The binder covers a largely helical face of a bacterial N-acetyltransferase, where nonpolar side chains lie beside loops that offer backbone groups for hydrogen bonding.

Target sequence: MEWTHNDYTLTDDPDRIDFAELCSLLWGTYWAETRGREVIERSVRRSLSFALLRGGKLAGFARVVTDAATVGYLCDFVIGEAHRGAGIGQWMLTQILAHPDLRGCRIDLFTRDTQEFYKPFGFGPHKFTSMVRYPPRETRDESEA

Starting minibinder, 63 residues: SLEKELYSLADEFAKEVEEFAEMAAKSGKDNEAVMEVYVEAMRNAKKMGMSAKEFVAAGNKIQ

Co-folded model of the target and the binder:
Amino acid sequence: MEWTHNDYTLTDDPDRIDFAELCSLLWGTYWAETRGREVIERSVRRSLSFALLRGGKLAGFARVVTDAATVGYLCDFVIGEAHRGAGIGQWMLTQILAHPDLRGCRIDLFTRDTQEFYKPFGFGPHKFTSMVRYPPRETRDESEA
Amino acid sequence: SLEKELYSLADEFAKEVEEFAEMAAKSGKDNEAVMEVYVEAMRNAKKMGMSAKEFVAAGNKIQ
């Protein structure tokens, strides 16, 4: 599916993504700066992924890890610096939250600094304690793994 | 209607969000779910005491 606003297009078709552009965008974030390309590609294809395009180039991205029935985890929400402003982030989030596959889903997220962006859309602290398990720290031989 | 409520909320925000309200109405015209999300977001922003400028600017920090 795709949606348009001015010269922006939002699509949920991962085949519309230039993965070199996506890697560059994600490597600029504090949470994905060291994420390998193979991991990025797998995560995109295993998620409901949204690409924001302008003139055929990637301008932003988000993905929802979801069963399309009960729950979604919104992550990797990023807008390229040149495209920030004029409500494009709010438009993008609106389309995501209104997506048919997410109807009836509880949507979870974590954010370091952007609570004011999400709060109007109904996001708030979890009712119960959030808990996390980190994967074991990877030990890598510098000569390669 | 949701469209009427959207434009009423836009009138309560400053003129700098007029384009934003028109975008929301255009985007939601064939999709009531989209319109509903926008209206709820603007209503909640108002209840939280956010100015229209603060609401739009909050999207500038998405990463």

Binder helix 2 lies against target H5, G87 and W91, while helix 3 runs from target A98 to P120 and F121. Helix 4 and the tail reach target G85, Q90, F117 and F77. All structures and binding effects here are model predictions, not experimental findings. Each round edits the current lead, the best binder so far, and is compared with it.

Q: Round 1 makes K26→E, S27→A and I62→V. K26 has no steady target contact, S27 hydrogen-bonds to target W91, and I62 rests against target F77, V78, I79, T114 and F117. Would these edits mature affinity?

A: Yes, predicted affinity rises greatly, and all three are carried forward. E26 hydrogen-bonds to target H5, A27 grazes target W91 and Q95, and V62 sits against target V78. Binder E19 now meets target A86, and binder M23 gains target G87 and I88. A carboxylate plausibly suits histidine better than lysine does, but no edit can be credited alone.

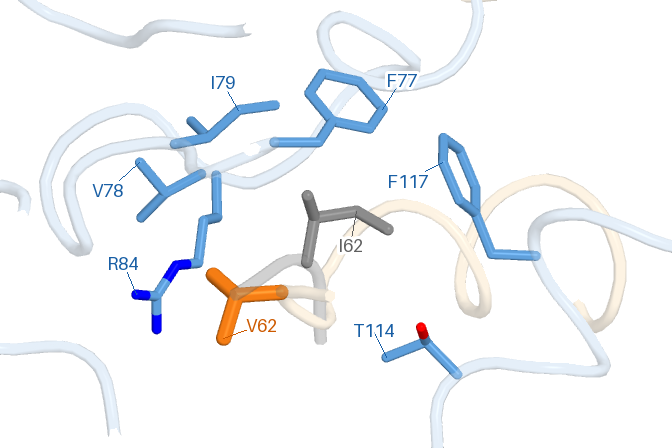
I62→V near target F77, V78 and F117, with the old side chain gray, the new one orange and target residues blue. Only one of the repeated predictions is pictured each time, with dashes for its possible hydrogen bonds; a bond that most other predictions lack is treated as absent in the text.

Q: Round 2 tries F20→H, G59→S and K61→G. F20 lightly touches target A86, G87 and Q90, G59 brushes target Q90 and F117, and K61 grazes target T114. What should this do to binding strength?

A: Probably weaken it greatly. The model finds no reliable bound arrangement. Losing a nonpolar ring and adding a flexible glycine to a helix may both unsettle the fold.

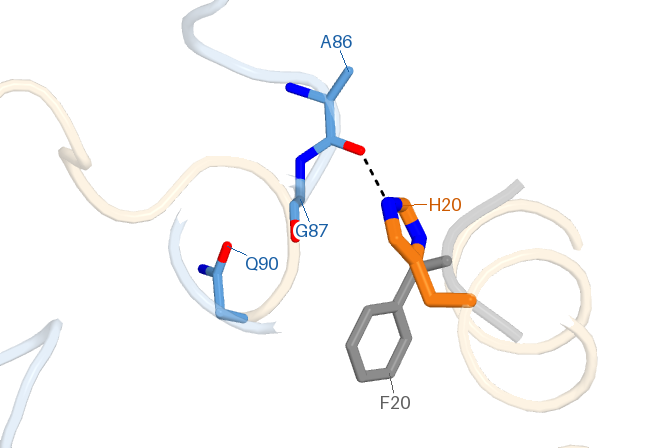
F20→H beside target A86, G87 and Q90.

Q: Round 3 makes D30→L, in a loop with no steady target contact. Is binding preserved?

A: No, it is predicted to fall sharply, and the binder cannot be placed with confidence. Aspartate often stabilizes turns between helices, a job leucine may be unable to do.

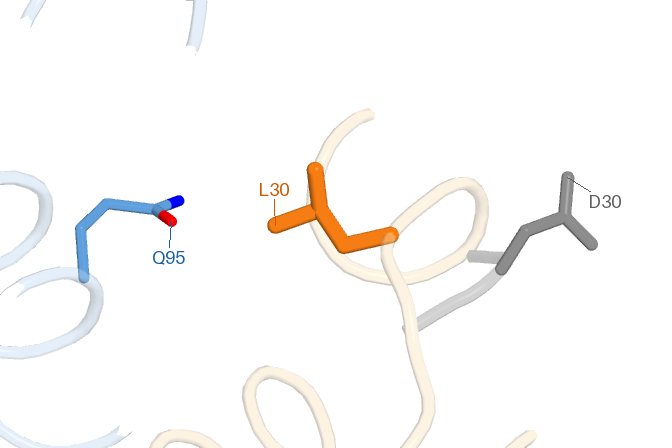
D30→L near target Q95.

Q: Round 4 tries A27→P, where alanine only skims target W91 and Q95. Does the variant hold on more tightly?

A: Seemingly not; its modelled grip loosens. P27 has no steady partner, and binder E19 and M23 lose the contacts gained in round 1, although binder F20 and E26 find new ones. Proline probably distorts helix 2.

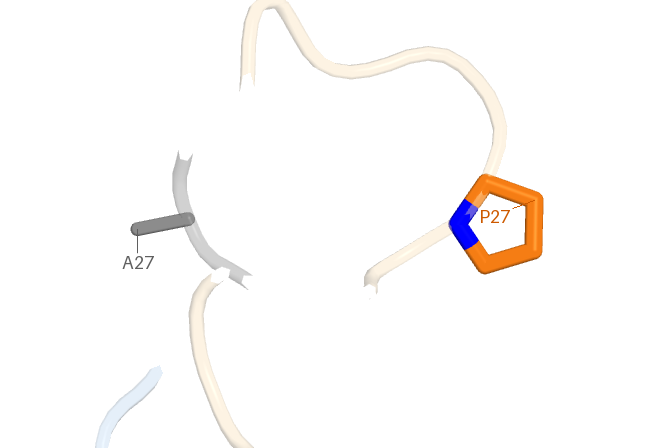
A27→P, with the old binder laid onto the new pose and no target residue close enough to draw.

Q: Round 5 makes N60→Q, where asparagine hydrogen-bonds to the backbone of target G85. Is binding up, down or flat?

A: Far down, by prediction. Q60 touches target G85 without that bond, and binder Q63 loses its backbone hydrogen bond with target F77. The extra methylene likely carries the amide out of position.

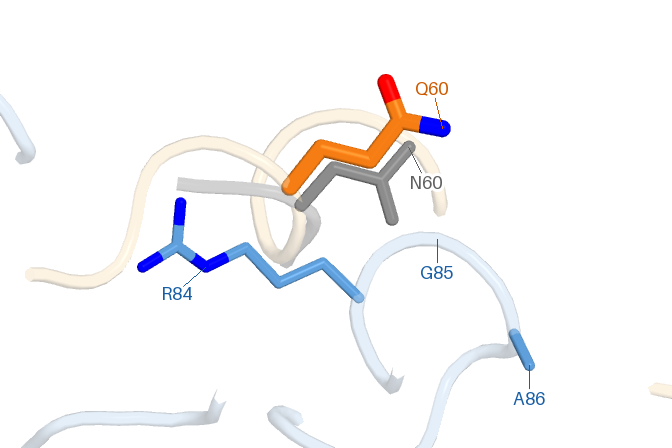
N60→Q beside target R84, G85 and A86.

Q: Round 6 tries E19→R, where glutamate leans on target A86. What happens to binding?

A: It is expected to deteriorate badly. R19 only brushes target H5 and A86, and binder M23 loses target G87 and I88. The longer, oppositely charged side chain may shift helix 2.

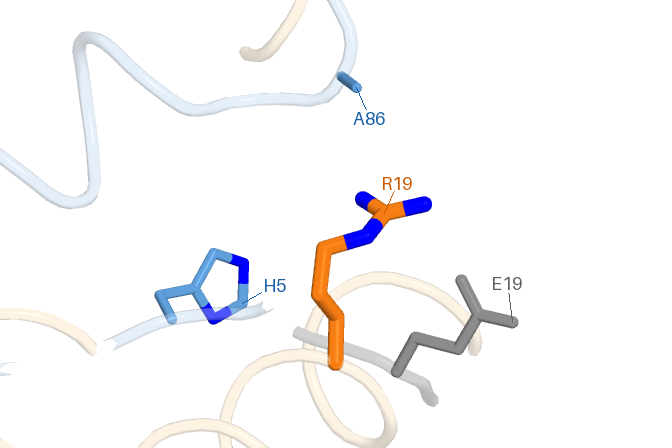
E19→R near target H5 and A86, with the old binder laid onto the new pose.

Q: Round 7 combines E16→T, E26→H and V37→F. E16 has no steady target partner, E26 hydrogen-bonds to target H5, and V37 nestles among target T94, L97, A98 and F121. Would this mature affinity?

A: No, computed affinity erodes severely, and no trustworthy complex emerges. Phenylalanine may overfill the valine's site, and histidine may forfeit the bond to target H5, but these effects cannot be separated.

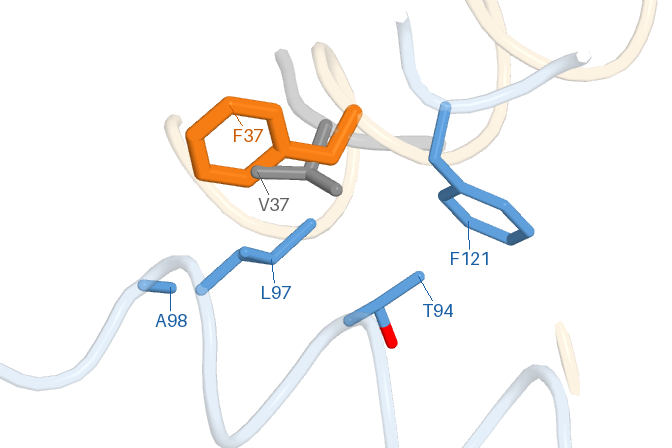
V37→F among target T94, L97, A98 and F121.

Q: Round 8 makes N60→H, replacing the asparagine bonded to the backbone of target G85. What would you expect of binding?

A: Much weaker binding is predicted. H60 rests on target G85 without the hydrogen bond. Binder Q63 again loses its bond with target F77, and binder A58 leaves target E116. Like glutamine, histidine seems unable to reproduce asparagine's geometry.

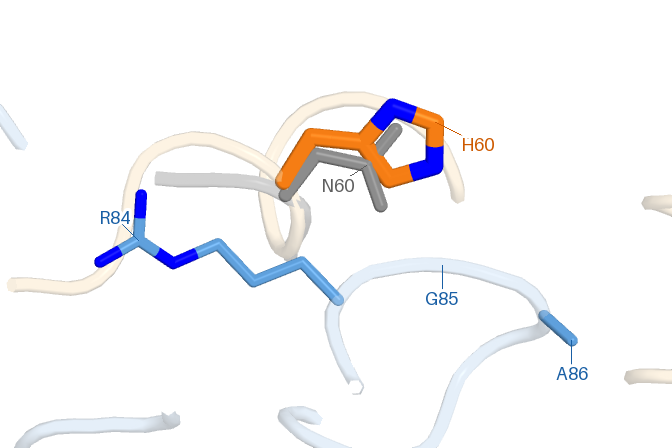
N60→H beside target R84, G85 and A86.

Q: Round 9 tries E16→D in helix 1, at a position without steady target contact. Is binding preserved?

A: No, predicted binding is reduced. D16 also lacks a steady partner, so contacts do not explain the result. Aspartate's lower tendency to form helices may matter.

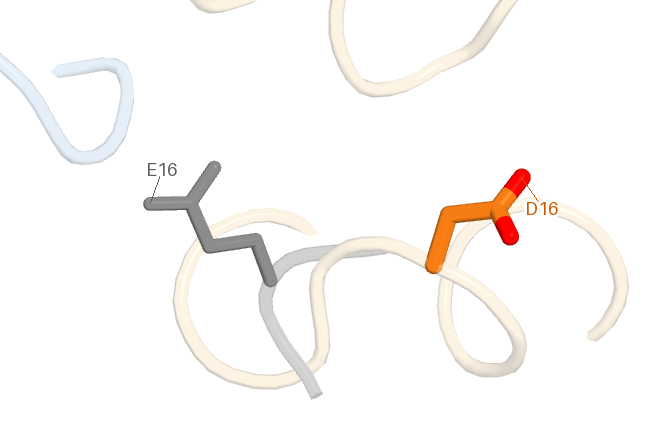
E16→D, with the old binder laid onto the new pose and no target residue within drawing range.

Q: Round 10 makes A41→W, where alanine sits against target P120 and F121. Does the variant grip more tightly?

A: Seemingly not; its computed grip loosens drastically, with no dependable placement. Helix 3 probably approaches the target too closely here to accommodate an indole ring.

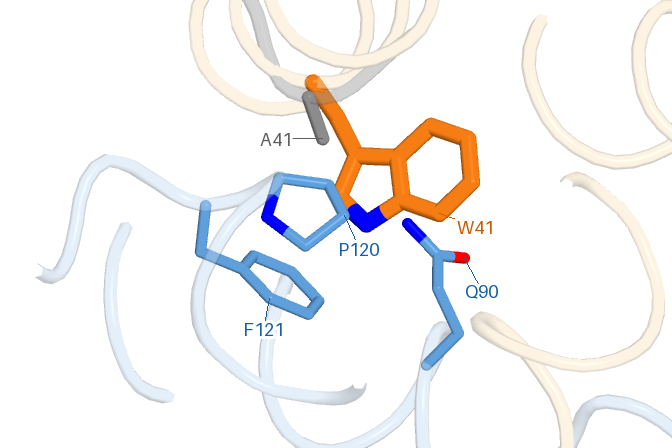
A41→W near target Q90, P120 and F121.

Q: Round 11 tries N44→Y, where asparagine touches target P120 and hydrogen-bonds to its backbone. Up, down or flat?

A: Down, in the model. Y44 lies against target K119 and P120 but loses the bond. Binder V37, A45 and M48 lose contact with target A98, P120 and K119 respectively, while binder Q63 gains target G28 and T29. The ring apparently replaces a polar anchor with bulk that displaces helix 3.

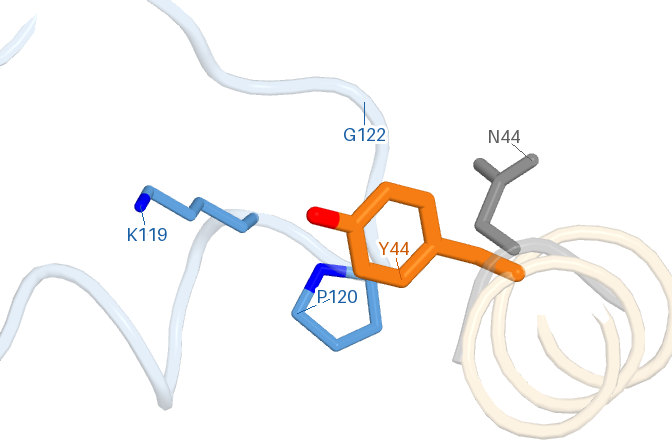
N44→Y beside target K119, P120 and G122.

Q: Round 12 combines E19→M, A33→S and Y38→R. The old residues touch target A86, A98 and T94 respectively. What happens to binding?

A: It is predicted to deteriorate sharply, with no convincing bound structure. Adding polarity and charge to the contact face of helix 3 may be costly, though the edit at position 19 could also contribute.

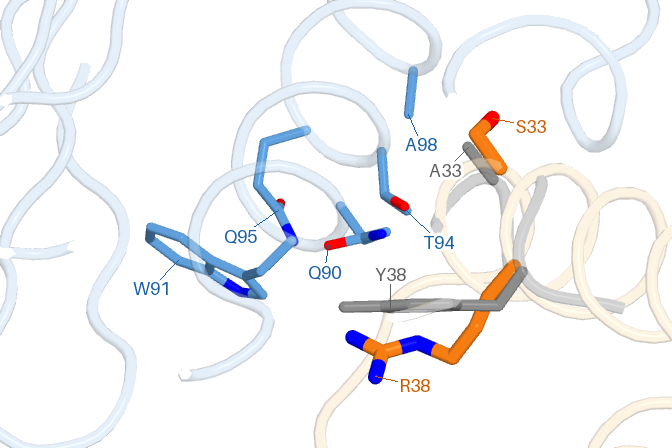
Y38→R and A33→S near target W91, T94 and A98.

Q: Round 13 makes V34→E, N44→D and N60→W. V34 grazes target T94, Q95 and A98, while N44 and N60 bond to the target backbone at P120 and G85. Does this count as affinity maturation?

A: No, modelled affinity erodes heavily, and the binder's position is uncertain. Aspartate cannot donate a side-chain hydrogen bond as asparagine does, and tryptophan is far larger, so both anchors may be lost.

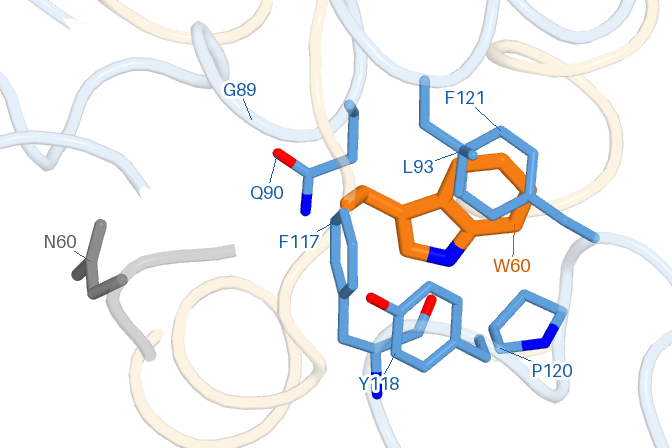
N60→W, with the variant laid onto the earlier pose, near target Q90, F117, Y118 and F121.

Q: Round 14 tries V56→T, A58→K and G59→T. V56 touches target A86 and bonds through its backbone to target Q90, A58 meets target E116 and F117, and G59 skims target Q90 and F117. What should this do to binding?

A: The prediction is a steep weakening, without a reliable complex. Larger side chains at binder positions 58 and 59 may crowd target F117, although no edit is tested alone.

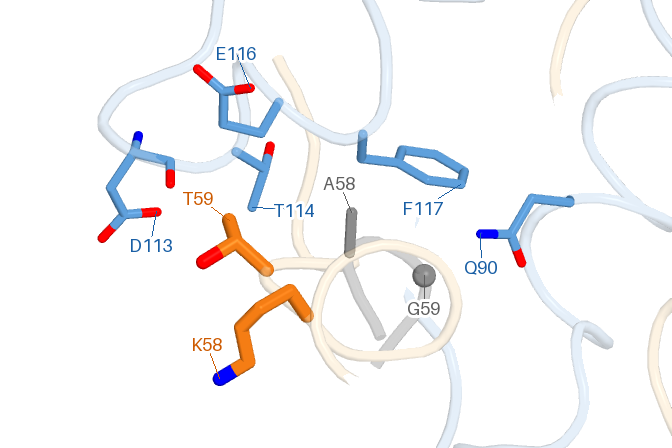
G59→T and A58→K, with the variant laid onto the earlier pose, near target Q90, E116 and F117.

Q: Round 15 makes L6→F in helix 1, where leucine has no steady target contact. Is binding preserved?

A: Preserved and greatly improved, the model predicts, so this becomes the current lead. F6 has no steady target contact either, and binder Q63 loses its backbone bond with target F77, so contacts do not explain the gain. The ring might fill the binder's own core better.

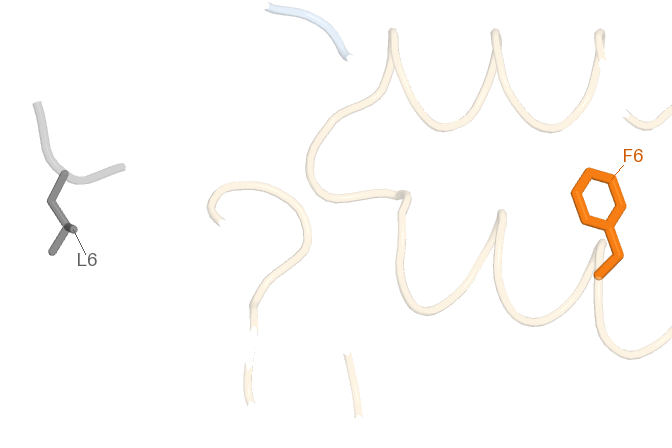
L6→F, with the old binder laid onto the new pose and no target residue near enough to show.

Q: Round 16 tries E18→P in helix 2, where glutamate lacks a steady target partner. Does the variant hold on more tightly?

A: Seemingly yes; predicted binding improves, and the edit joins the current lead. P18 gains no steady contact to account for this. Proline often suits the start of a helix, so it may stiffen this one's first turn.

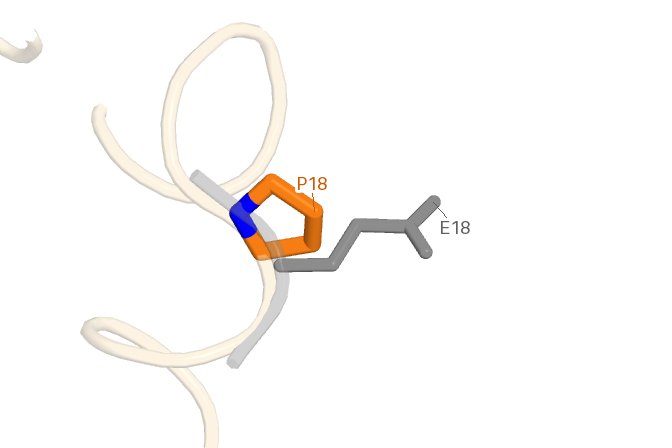
E18→P, with no target residue close enough to draw.

Q: Round 17 makes Q63→E, where the terminal glutamine rests on target W31. Is binding up, down or flat?

A: About flat by prediction, so Q63 stays. E63 hydrogen-bonds to target Y30 and the backbone of target R112, and touches target W31 and T114. It also approaches target D113, whose like charge may cancel those gains.

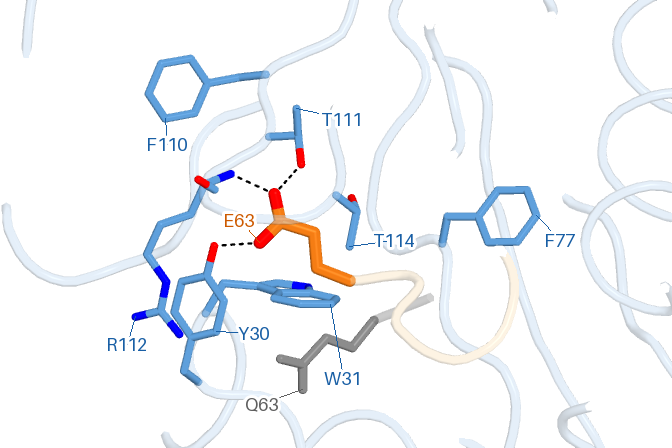
Q63→E among target Y30, W31, R112 and T114.

Q: Round 18 combines A41→F, A45→L and A58→L. A41 meets target P120 and F121, A45 grazes target P120, and A58 touches target E116 and F117. What happens to binding?

A: It is expected to deteriorate greatly. The larger residues keep the same partners, but binder E19 loses target A86 and binder M23 loses target I88. Their combined bulk may prop the binder away from the surface.

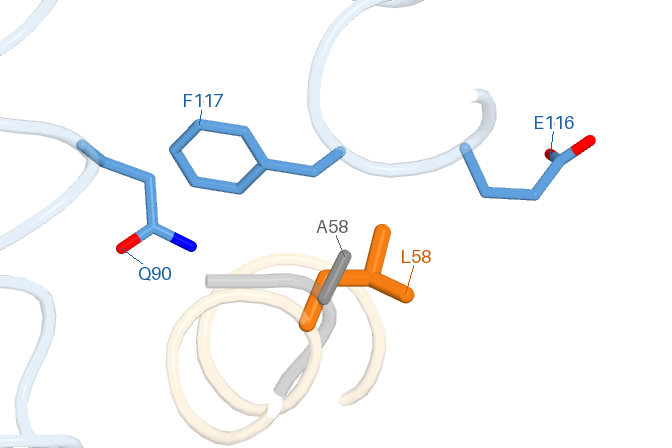
A58→L near target Q90, E116 and F117.

Q: Round 19 tries A33→S, A41→K and N60→I. A33 touches target A98, A41 lies against target P120 and F121, and N60 bonds to the backbone of target G85. Would this mature affinity?

A: No, predicted affinity drops steeply, and no binding arrangement is credible. Lysine likely brings bulk and charge into a tight nonpolar site, while isoleucine's side chain cannot hydrogen-bond.

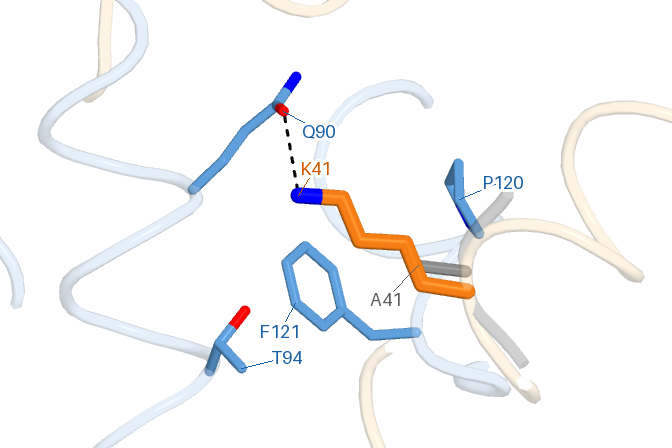
A41→K near target Q90, T94, P120 and F121.

The best design is the round 16 lead, carrying L6→F, E18→P, K26→E, S27→A and I62→V. It is predicted to bind far better than the start, with a confidently modelled interface.

Final sequence: SLEKEFYSLADEFAKEVPEFAEMAAEAGKDNEAVMEVYVEAMRNAKKMGMSAKEFVAAGNKVQ

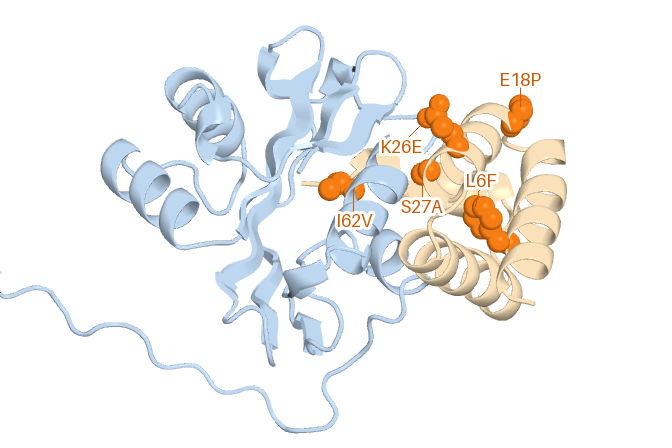
The final complex, with the target pale blue, the binder pale orange and side chains that differ from the start as orange spheres.

The predictions favor a binder with compact nonpolar side chains where it fits closely: A33 on target A98, V37 among target T94, L97 and F121, A41 on target P120 and F121, and A58 on target F117. Larger nonpolar residues suit binder M23, against target I88 and W91, and binder F55, against target Q90, P120 and F121.

They also favor precise polar contacts. Binder N44 and N60 bond to the target backbone at P120 and G85, and the backbone of binder F55 and V56 bonds to target Q90. Glutamates serve at binder position 19, beside target A86, and position 26, beside target H5. Away from the interface, the binder does best with F6, E16, P18 and D30, possibly because they support its fold.

The predictions argue against bulk at binder position 41, replacing either anchoring asparagine, arginine at 19 and proline at 27. Extra contacts may bring no benefit when they place an acidic side chain near target D113.